# Nanobody mutations against a Clostridium YozE SAM-like domain-containing protein

Target sequence: MNRIILVDEKTTFRQWIVKSYLDNNPRGDLARDVLKDVNFPNTHDYSEMVDYLRYKKACKEAMDVFRSSYRTFAKLKGLD

Starting nanobody binder (both chains numbered sequentially): QVQLQESGGGLVQPGGSLRLSCSASGSTSGIVLMGWYRQALGKQRELVANIFISGQIDYIDSVKGRFTISRDNAKNMVYLQMNSLKPEDTAVYFCNAVSLNLSENVDITYYWGQGTQVTVSS

Co-folded model of the target and the binder:
């Protein structure tokens, strides 16, 4: 079974995560928070997004959801 | 493109009520979220309430139980009923709409109204 890369390399995490805005789970909660936040970084830089979330004083749970969601996103982009 | 027009602001005494209205016109089919933000003098604009196309609603803690957001999808209207108003609710209130285009590349567009002043003062 051959799997293709499911996320275009130009797609940012912000663009990818907002697709989950209807999900009833922690990833969906993050998606809705991102969708509500016009200032969330539209970047390929993981550290920039972490710095932003820390600046906004995201709780431990929100940060954990971000990190796990980012791992899924990176896997789907085929990032080694 | 989407145009937003607010109405219903004004001056009211503490404990009073106001109802804000926002109409959306233009290319509205992509709107997935509408809501209200407010900006007090010298402060950053903050979310007050929003309503997703799914019907899910969020409020900031300071307005829960006092403010109610509602939406008339047939008329592309969103409303904010504000009861038990306090001086700290004084701000310019902005209608917001978020449009999401899920074609080849995700495109998120934020639209804002011009704002309506709400002043709560004795």
């Amino acid at each position: 079974m051959n799997r293709i890369i499911l996320v275009d390399e130009k797609t940012t995490f912000r663009q990818w995560i907002v697709k989950s805005y209807l999900d009833n789970n922690p990833r969906g909660d993050l998606a809705r928070d991102v969708l509500k936040d016009v200032n969330f970084p539209n970047t390929h830089d993981y550290s920039e997004m972490v710095d932003y979330l820390r600046y906004k004083k995201a709780c431990k749970e929100a940060m954990d959801v971000f990190r796990s969601s980012y791992r899924t996103f990176a896997k789907l982009k085929g990032l080694d | 493109q989407v145009q937003l027009q607010e109405s219903g602001g004004g001056l009211v005494q503490p404990g009073g009520s106001l109802r804000l209205s926002c109409s959306a016109s233009g290319s509205t089919s992509g709107i997935v979220l509408m809501g209200w933000y407010r900006q007090a003098l010298g402060k950053q604009r903050e979310l007050v309430a929003n309503i997703f196309i799914s019907g899910q609603i969020d409020y900031i803690d300071s307005v829960k139980g006092r403010f109610t957001i509602s939406r008339d999808n047939a008329k592309n209207m969103v409303y904010l009923q504000m009861n038990s108003l306090k001086p700290e609710d004084t701000a310019v209130y902005f209608c917001n709409a978020v449009s999401l285009n899920l074609s080849e590349n995700v495109d998120i567009t934020y639209y804002w109204g011009q704002g309506t002043q709400v002043t709560v003062s004795s």

The structures were modeled rather than measured, so every effect on binding is a prediction.

## Asn50Ile and Tyr110Phe

The first step mutated binder Asn50, which grazed target Lys36 from CDR2, and Tyr110 in CDR3, which packed against target Val38 and hydrogen-bonded to Arg14 and the Leu35 backbone. The predicted result was essentially no difference in affinity, so the starting design remained the baseline. Ile50 also only grazed Lys36. Phe110 lost both hydrogen bonds but lay against Leu35, Asp37 and Val38, suggesting that ring packing could compensate.

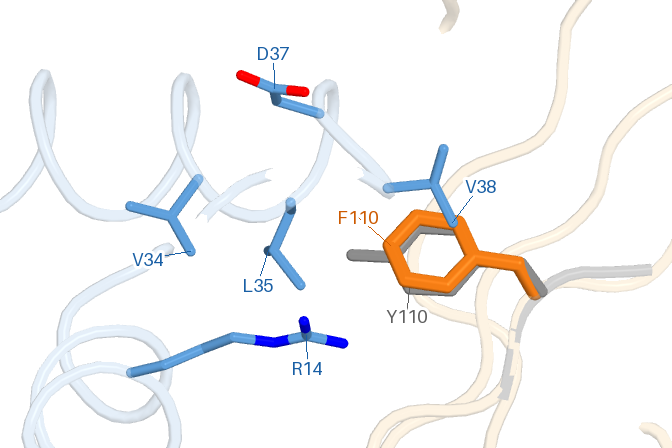
Tyr110Phe near target Arg14, Leu35 and Val38, with the old side chain gray, the new one orange and target residues blue. In every panel, a dashed line is a polar contact in that particular model; the text counts only contacts that most of the models share.

## Leu33Phe and Tyr110Glu

Binder Leu33, in CDR1, rested on target Leu35 and Lys36, while Tyr110 bridged Arg14, Leu35 and Val38. Once both mutations were introduced, the modeled interaction weakened sharply, and they were dropped. No reliable complex emerged. Glutamate may have been a poor substitute for a ring on this partly hydrophobic surface, or Phe33 may have crowded its site.

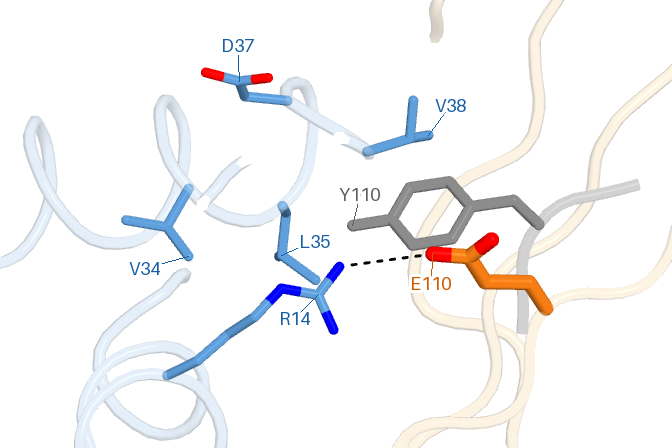
Tyr110Glu beside target Arg14, Leu35 and Val38.

## Phe52Pro and Tyr110Gln

This step replaced two binder aromatics: Phe52, lying against target Arg32 from CDR2, and Tyr110, against Val38. The computed verdict was greatly reduced binding, and the baseline stood. The binder could not be placed with confidence. Both rings were gone, and proline might also have distorted CDR2.

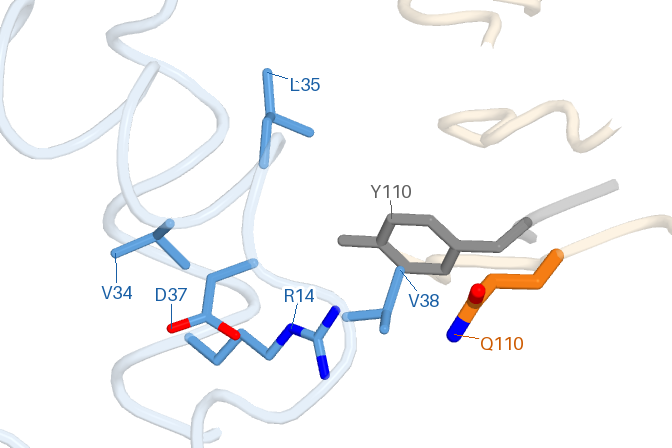
Tyr110Gln with target Arg14, Leu35 and Val38.

## Ile53Asp and Gln56Ile

In CDR2, binder Ile53 made only glancing contact with target Tyr21, as did Gln56 with target Arg32. With these mutations, predicted binding went up, and both entered the baseline. Asp53 packed against Tyr21 and hydrogen-bonded to it, while Ile56 settled on Arg32. A carboxylate can accept a bond from a tyrosine hydroxyl, and isoleucine suits the aliphatic stem of arginine, so either could have contributed.

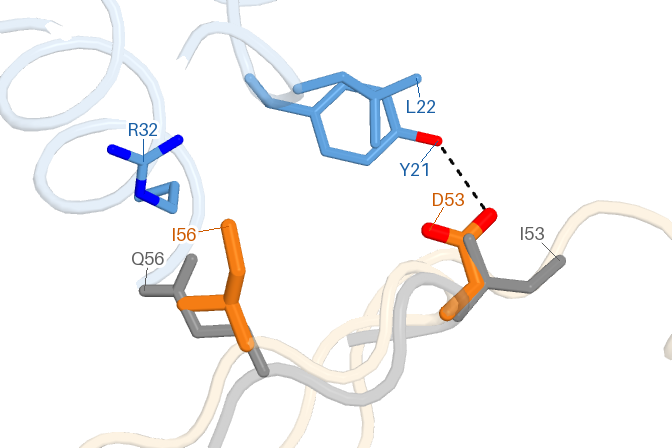
Ile53Asp and Gln56Ile near target Tyr21, Leu22 and Arg32.

## Phe52Trp and Val98Tyr

Binder Phe52 now contacted target Tyr21 and Arg32, and Val98 in CDR3 brushed target Leu35. The models indicated a large loss in affinity, and neither mutation was kept. They gave no dependable binding geometry. Both side chains grew, so crowding was plausible, particularly from the jump in size at position 98.

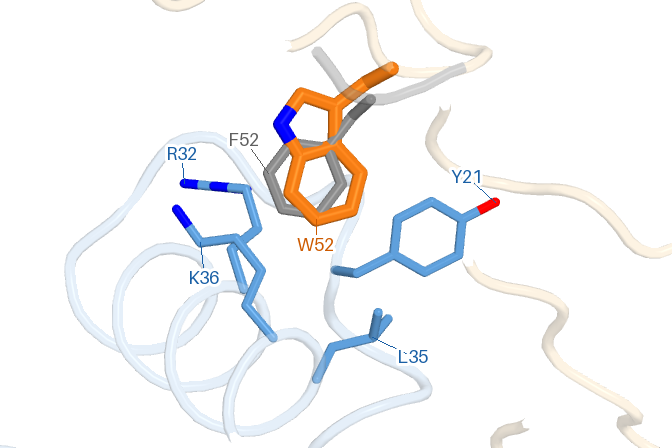
Phe52Trp among target Tyr21, Arg32, Leu35 and Lys36.

## Asp58Thr and Val98Leu

Binder Asp58, in CDR2, formed a salt bridge with target Lys36, while Val98 lightly touched Leu35. Once these mutations were made, the predicted interaction weakened, leaving the baseline in place. Thr58 offered Lys36 a neutral hydrogen bond, and Leu98 packed more fully on Leu35. The added packing apparently did not make up for the lost charge pair.

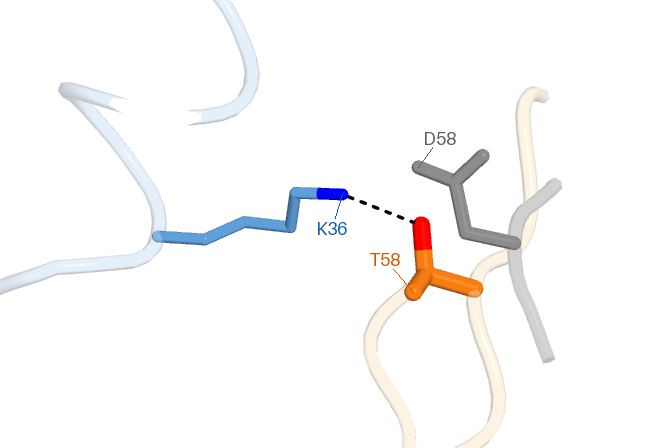
Asp58Thr beside target Lys36.

## Glu104Gly and Asp107Glu

Neither Glu104 nor Asp107, both in the binder's CDR3, touched the target consistently. The modeled verdict was improved binding, and both mutations joined the baseline. The new residues also lacked steady contacts, so contacts did not explain the gain. Glycine may have let the loop adopt a more favorable shape.

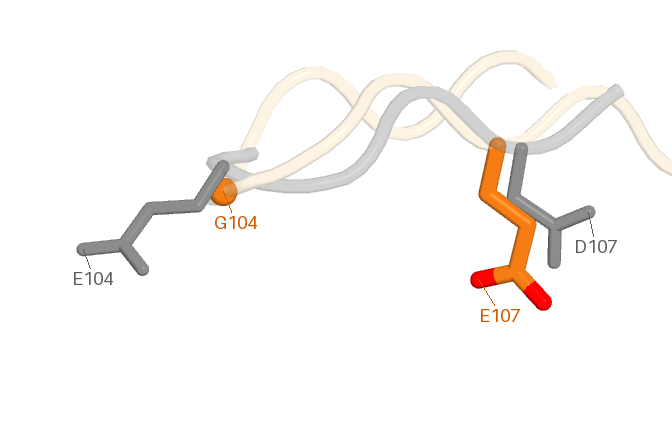
Glu104Gly and Asp107Glu, with no target residue close enough to be drawn.

## Asp53Asn and Leu102Tyr

Binder Asp53 packed against and hydrogen-bonded to target Tyr21, and Leu102 in CDR3 skimmed target Lys19. Predicted binding went down with this pair, which was discarded. Asn53 preserved both interactions, and Tyr102 lay against Lys19. Elsewhere, binder Asn105 gained a hydrogen bond to target Thr11, while binder Val106 lost its packing on Gln15. A shift in CDR3 or a weaker, uncharged bond to Tyr21 could have been responsible.

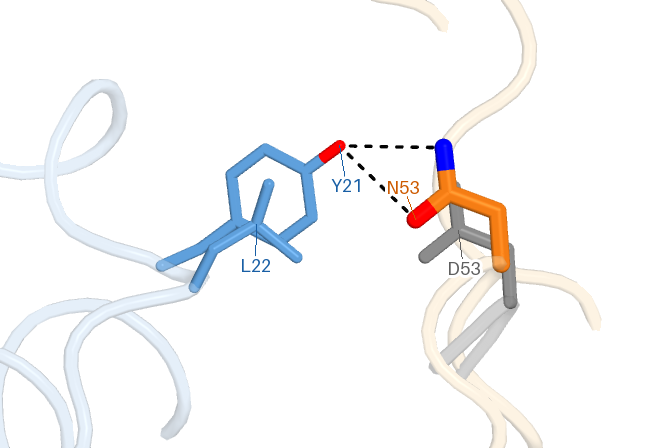
Asp53Asn next to target Tyr21 and Leu22.

## Leu102Ile and Tyr110Leu

This step revisited binder Leu102, at the edge of target Lys19, and Tyr110, bonded to target Arg14 and Leu35. The computed result was a steep loss in affinity, and the baseline was retained. Ile102 packed on Lys19, and both Leu110 and binder Trp112 contacted Val38, but the hydrogen bonds from position 110 vanished. Phenylalanine had been tolerated without them, which suggested that the broad ring mattered more than hydrophobicity alone.

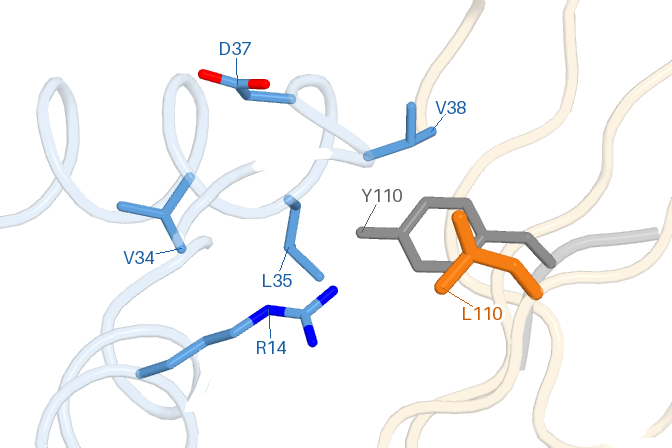
Tyr110Leu facing target Arg14, Leu35 and Val38.

## Asn50Phe and Ile56Gly

In the baseline, binder Asn50 lay against target Lys36, and Ile56 against Arg32. Once both were mutated, the modeled interaction weakened, so the pair was set aside. Phe50 still met Lys36, but binder Leu33 no longer did, and Gly56 made no lasting contact. Uncovering Arg32 was a likely cost, although the bulk of Phe50 may have added to it.

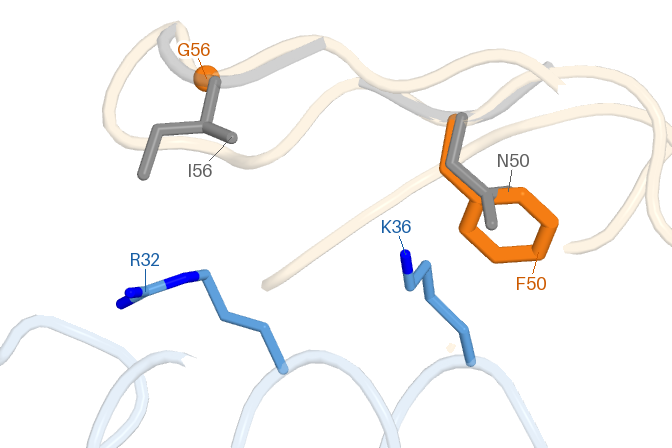
Asn50Phe and Ile56Gly with target Arg32 and Lys36.

## Ile56Arg and Asp58Leu

Binder Ile56 packed on target Arg32, and Asp58 paired with the charge of Lys36. The predicted verdict was reduced binding, and the baseline did not change. Arg56 kept the packing and hydrogen-bonded to target Asn24, but placed a positive charge near Arg32. Leu58 touched Lys36 without a salt bridge. Both mutations probably made the binder less complementary to this basic patch.

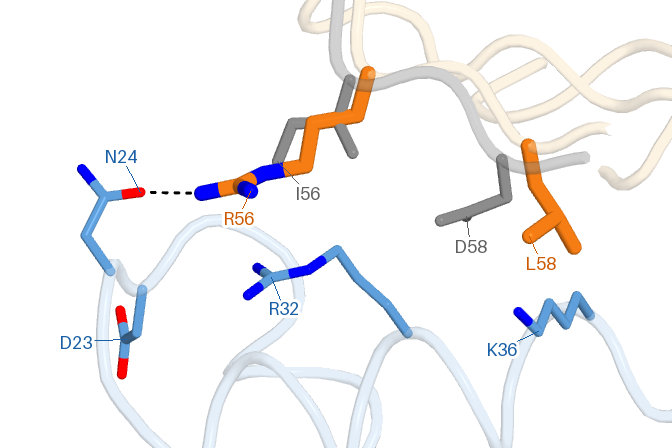
Ile56Arg and Asp58Leu near target Asn24, Arg32 and Lys36.

## Val32Phe and Asp58Ala

Binder Val32, in CDR1, sat against target Tyr21, while Asp58 held its salt bridge to Lys36. Computed binding fell steeply with these mutations, and neither was carried forward. No convincing complex was obtained. Alanine could not pair with the lysine, and phenylalanine may have been too large beside Tyr21.

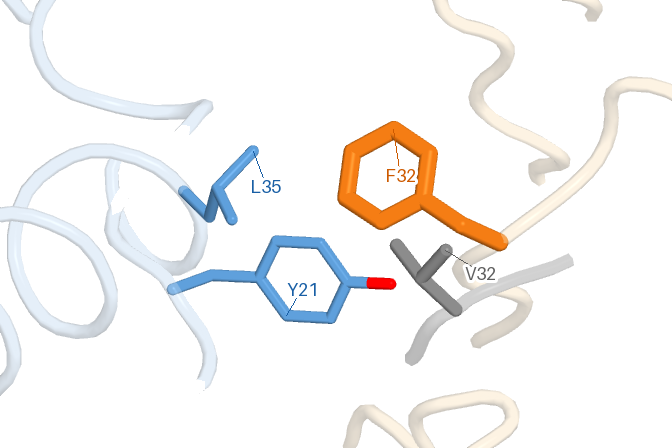
Val32Phe beside target Tyr21 and Leu35.

## Asn50Asp and Asn105Thr

Binder Asn50 packed on target Lys36, whereas Asn105 in CDR3 had no persistent contact. The models pointed to a gain in affinity, and this variant became the baseline. Asp50 gave Lys36 a second salt bridge, and Thr105 just reached target Gln15. Binder Val98 and Ile108 took over packing on target Leu35 from Leu33. Binder Tyr37 lost its hydrogen bond to the Lys36 backbone, and Val106 its contact with Lys19. The new charge pair was the likeliest benefit, though it was not tested alone.

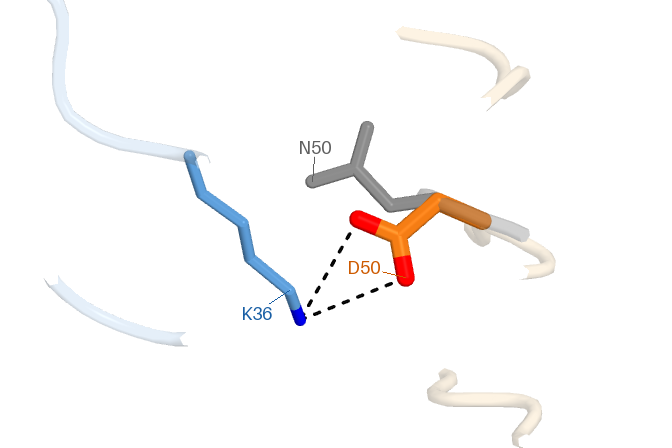
Asn50Asp next to target Lys36.

## Val106Lys and Tyr110Val

In CDR3, binder Val106 packed on target Gln15 and bonded to it through its own backbone, while Tyr110 spanned Arg14, Leu35 and Val38. Once these mutations were introduced, the predicted interaction weakened greatly, and both were rejected. The binder's placement became uncertain. Valine probably could not cover the tyrosine's site, and Lys106 may have been repelled by target Lys19.

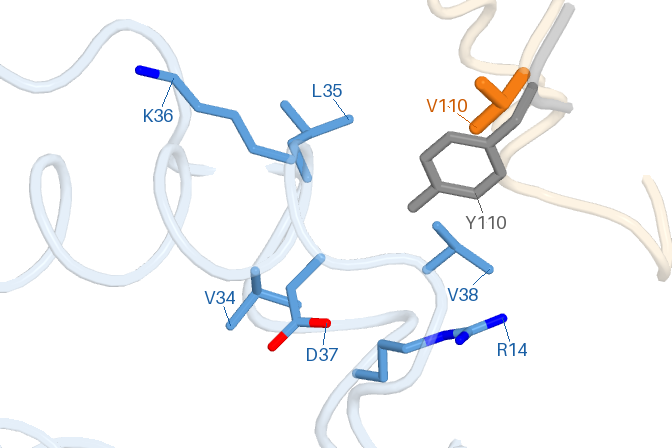
Tyr110Val near target Arg14, Leu35 and Val38.

## Val106Thr and Tyr110Gly

The same two binder residues, Val106 on target Gln15 and Tyr110 on Arg14, Leu35 and Val38, were mutated again. The modeled verdict was severely reduced binding, and the baseline stood. Thr106, similar in shape to valine, kept both interactions with Gln15. Gly110 had no steady contact, and binder Val98 came away from Leu35, making the missing ring the more probable cause.

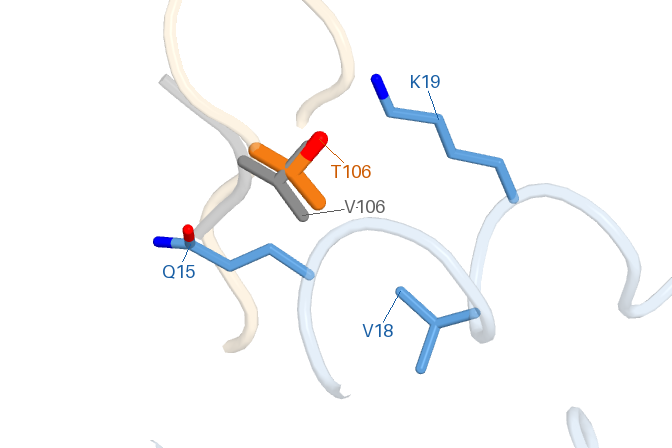
Val106Thr alongside target Gln15, Val18 and Lys19.

## Phe52Trp and Leu102Asp

Binder Phe52 packed against target Tyr21, Arg32 and Lys36, and Leu102 was in marginal contact with Lys19. Predicted binding stayed about level, and the pair was not adopted. Trp52 added contact with Leu35, Asp102 formed a salt bridge with Lys19, and binder Val106 regained packing there. These extra contacts brought no evident net benefit. Tryptophan could apparently fit here, suggesting that Val98Tyr had been the main problem in the earlier pairing.

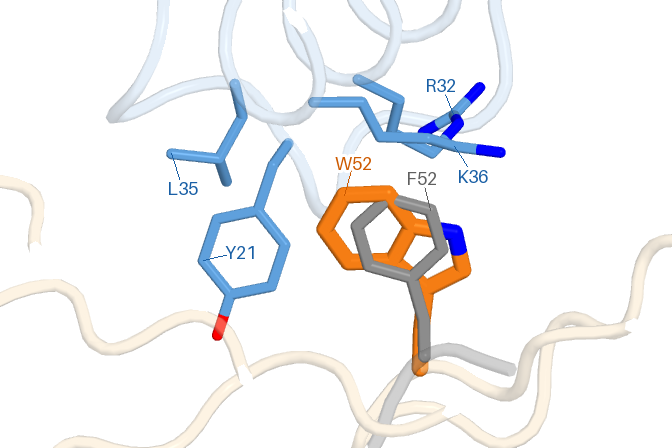
Phe52Trp with target Tyr21, Arg32, Leu35 and Lys36.

## The resulting design

The best design carried Asn50Asp, Ile53Asp, Gln56Ile, Glu104Gly, Asn105Thr and Asp107Glu. It was predicted to bind far better than the starting nanobody, with moderate confidence in the modeled interface.

Final binder sequence: QVQLQESGGGLVQPGGSLRLSCSASGSTSGIVLMGWYRQALGKQRELVADIFDSGIIDYIDSVKGRFTISRDNAKNMVYLQMNSLKPEDTAVYFCNAVSLNLSGTVEITYYWGQGTQVTVSS

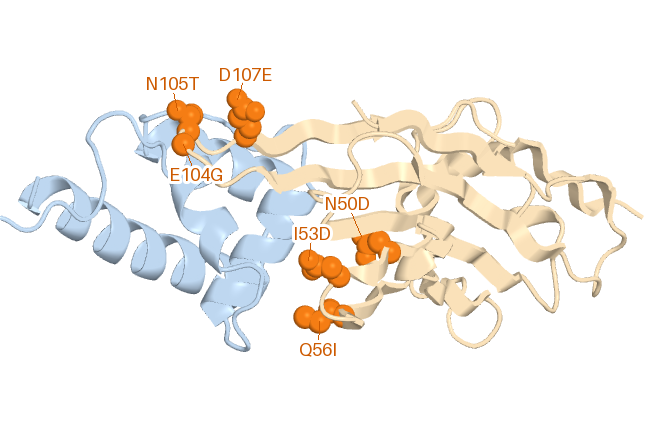
The final complex, with the target pale blue, the binder pale orange and side chains differing from the start shown as orange spheres.

## What the target favored

Because mutations came in pairs, individual preferences remained inferences. The predictions favored acidic binder residues at positions 50 and 58 around target Lys36, aspartate at 53 to hydrogen-bond with target Tyr21, and a hydrophobic side chain at 56 against target Arg32. They also favored aromatic rings at 52, against Tyr21, Arg32 and Lys36, and at 110, against Leu35 and Val38, where tyrosine additionally bonded to Arg14.

Aliphatic binder residues completed the interface: Val32 and Leu100 on target Tyr21, Leu33 on Lys36, Val98 on Leu35, Val106 on Gln15, and Ile108 on Arg14, Val18 and Leu35. The CDR3 pair Gly104 and Glu107 was favored without steady target contact.

The predictions argued most consistently against a nonaromatic residue at binder position 110, which always accompanied a large loss. They also disfavored removing the charge at 58, placing glycine or a positive charge at 56, proline at 52 and, more tentatively, enlarging the side chains at 32, 33 or 98.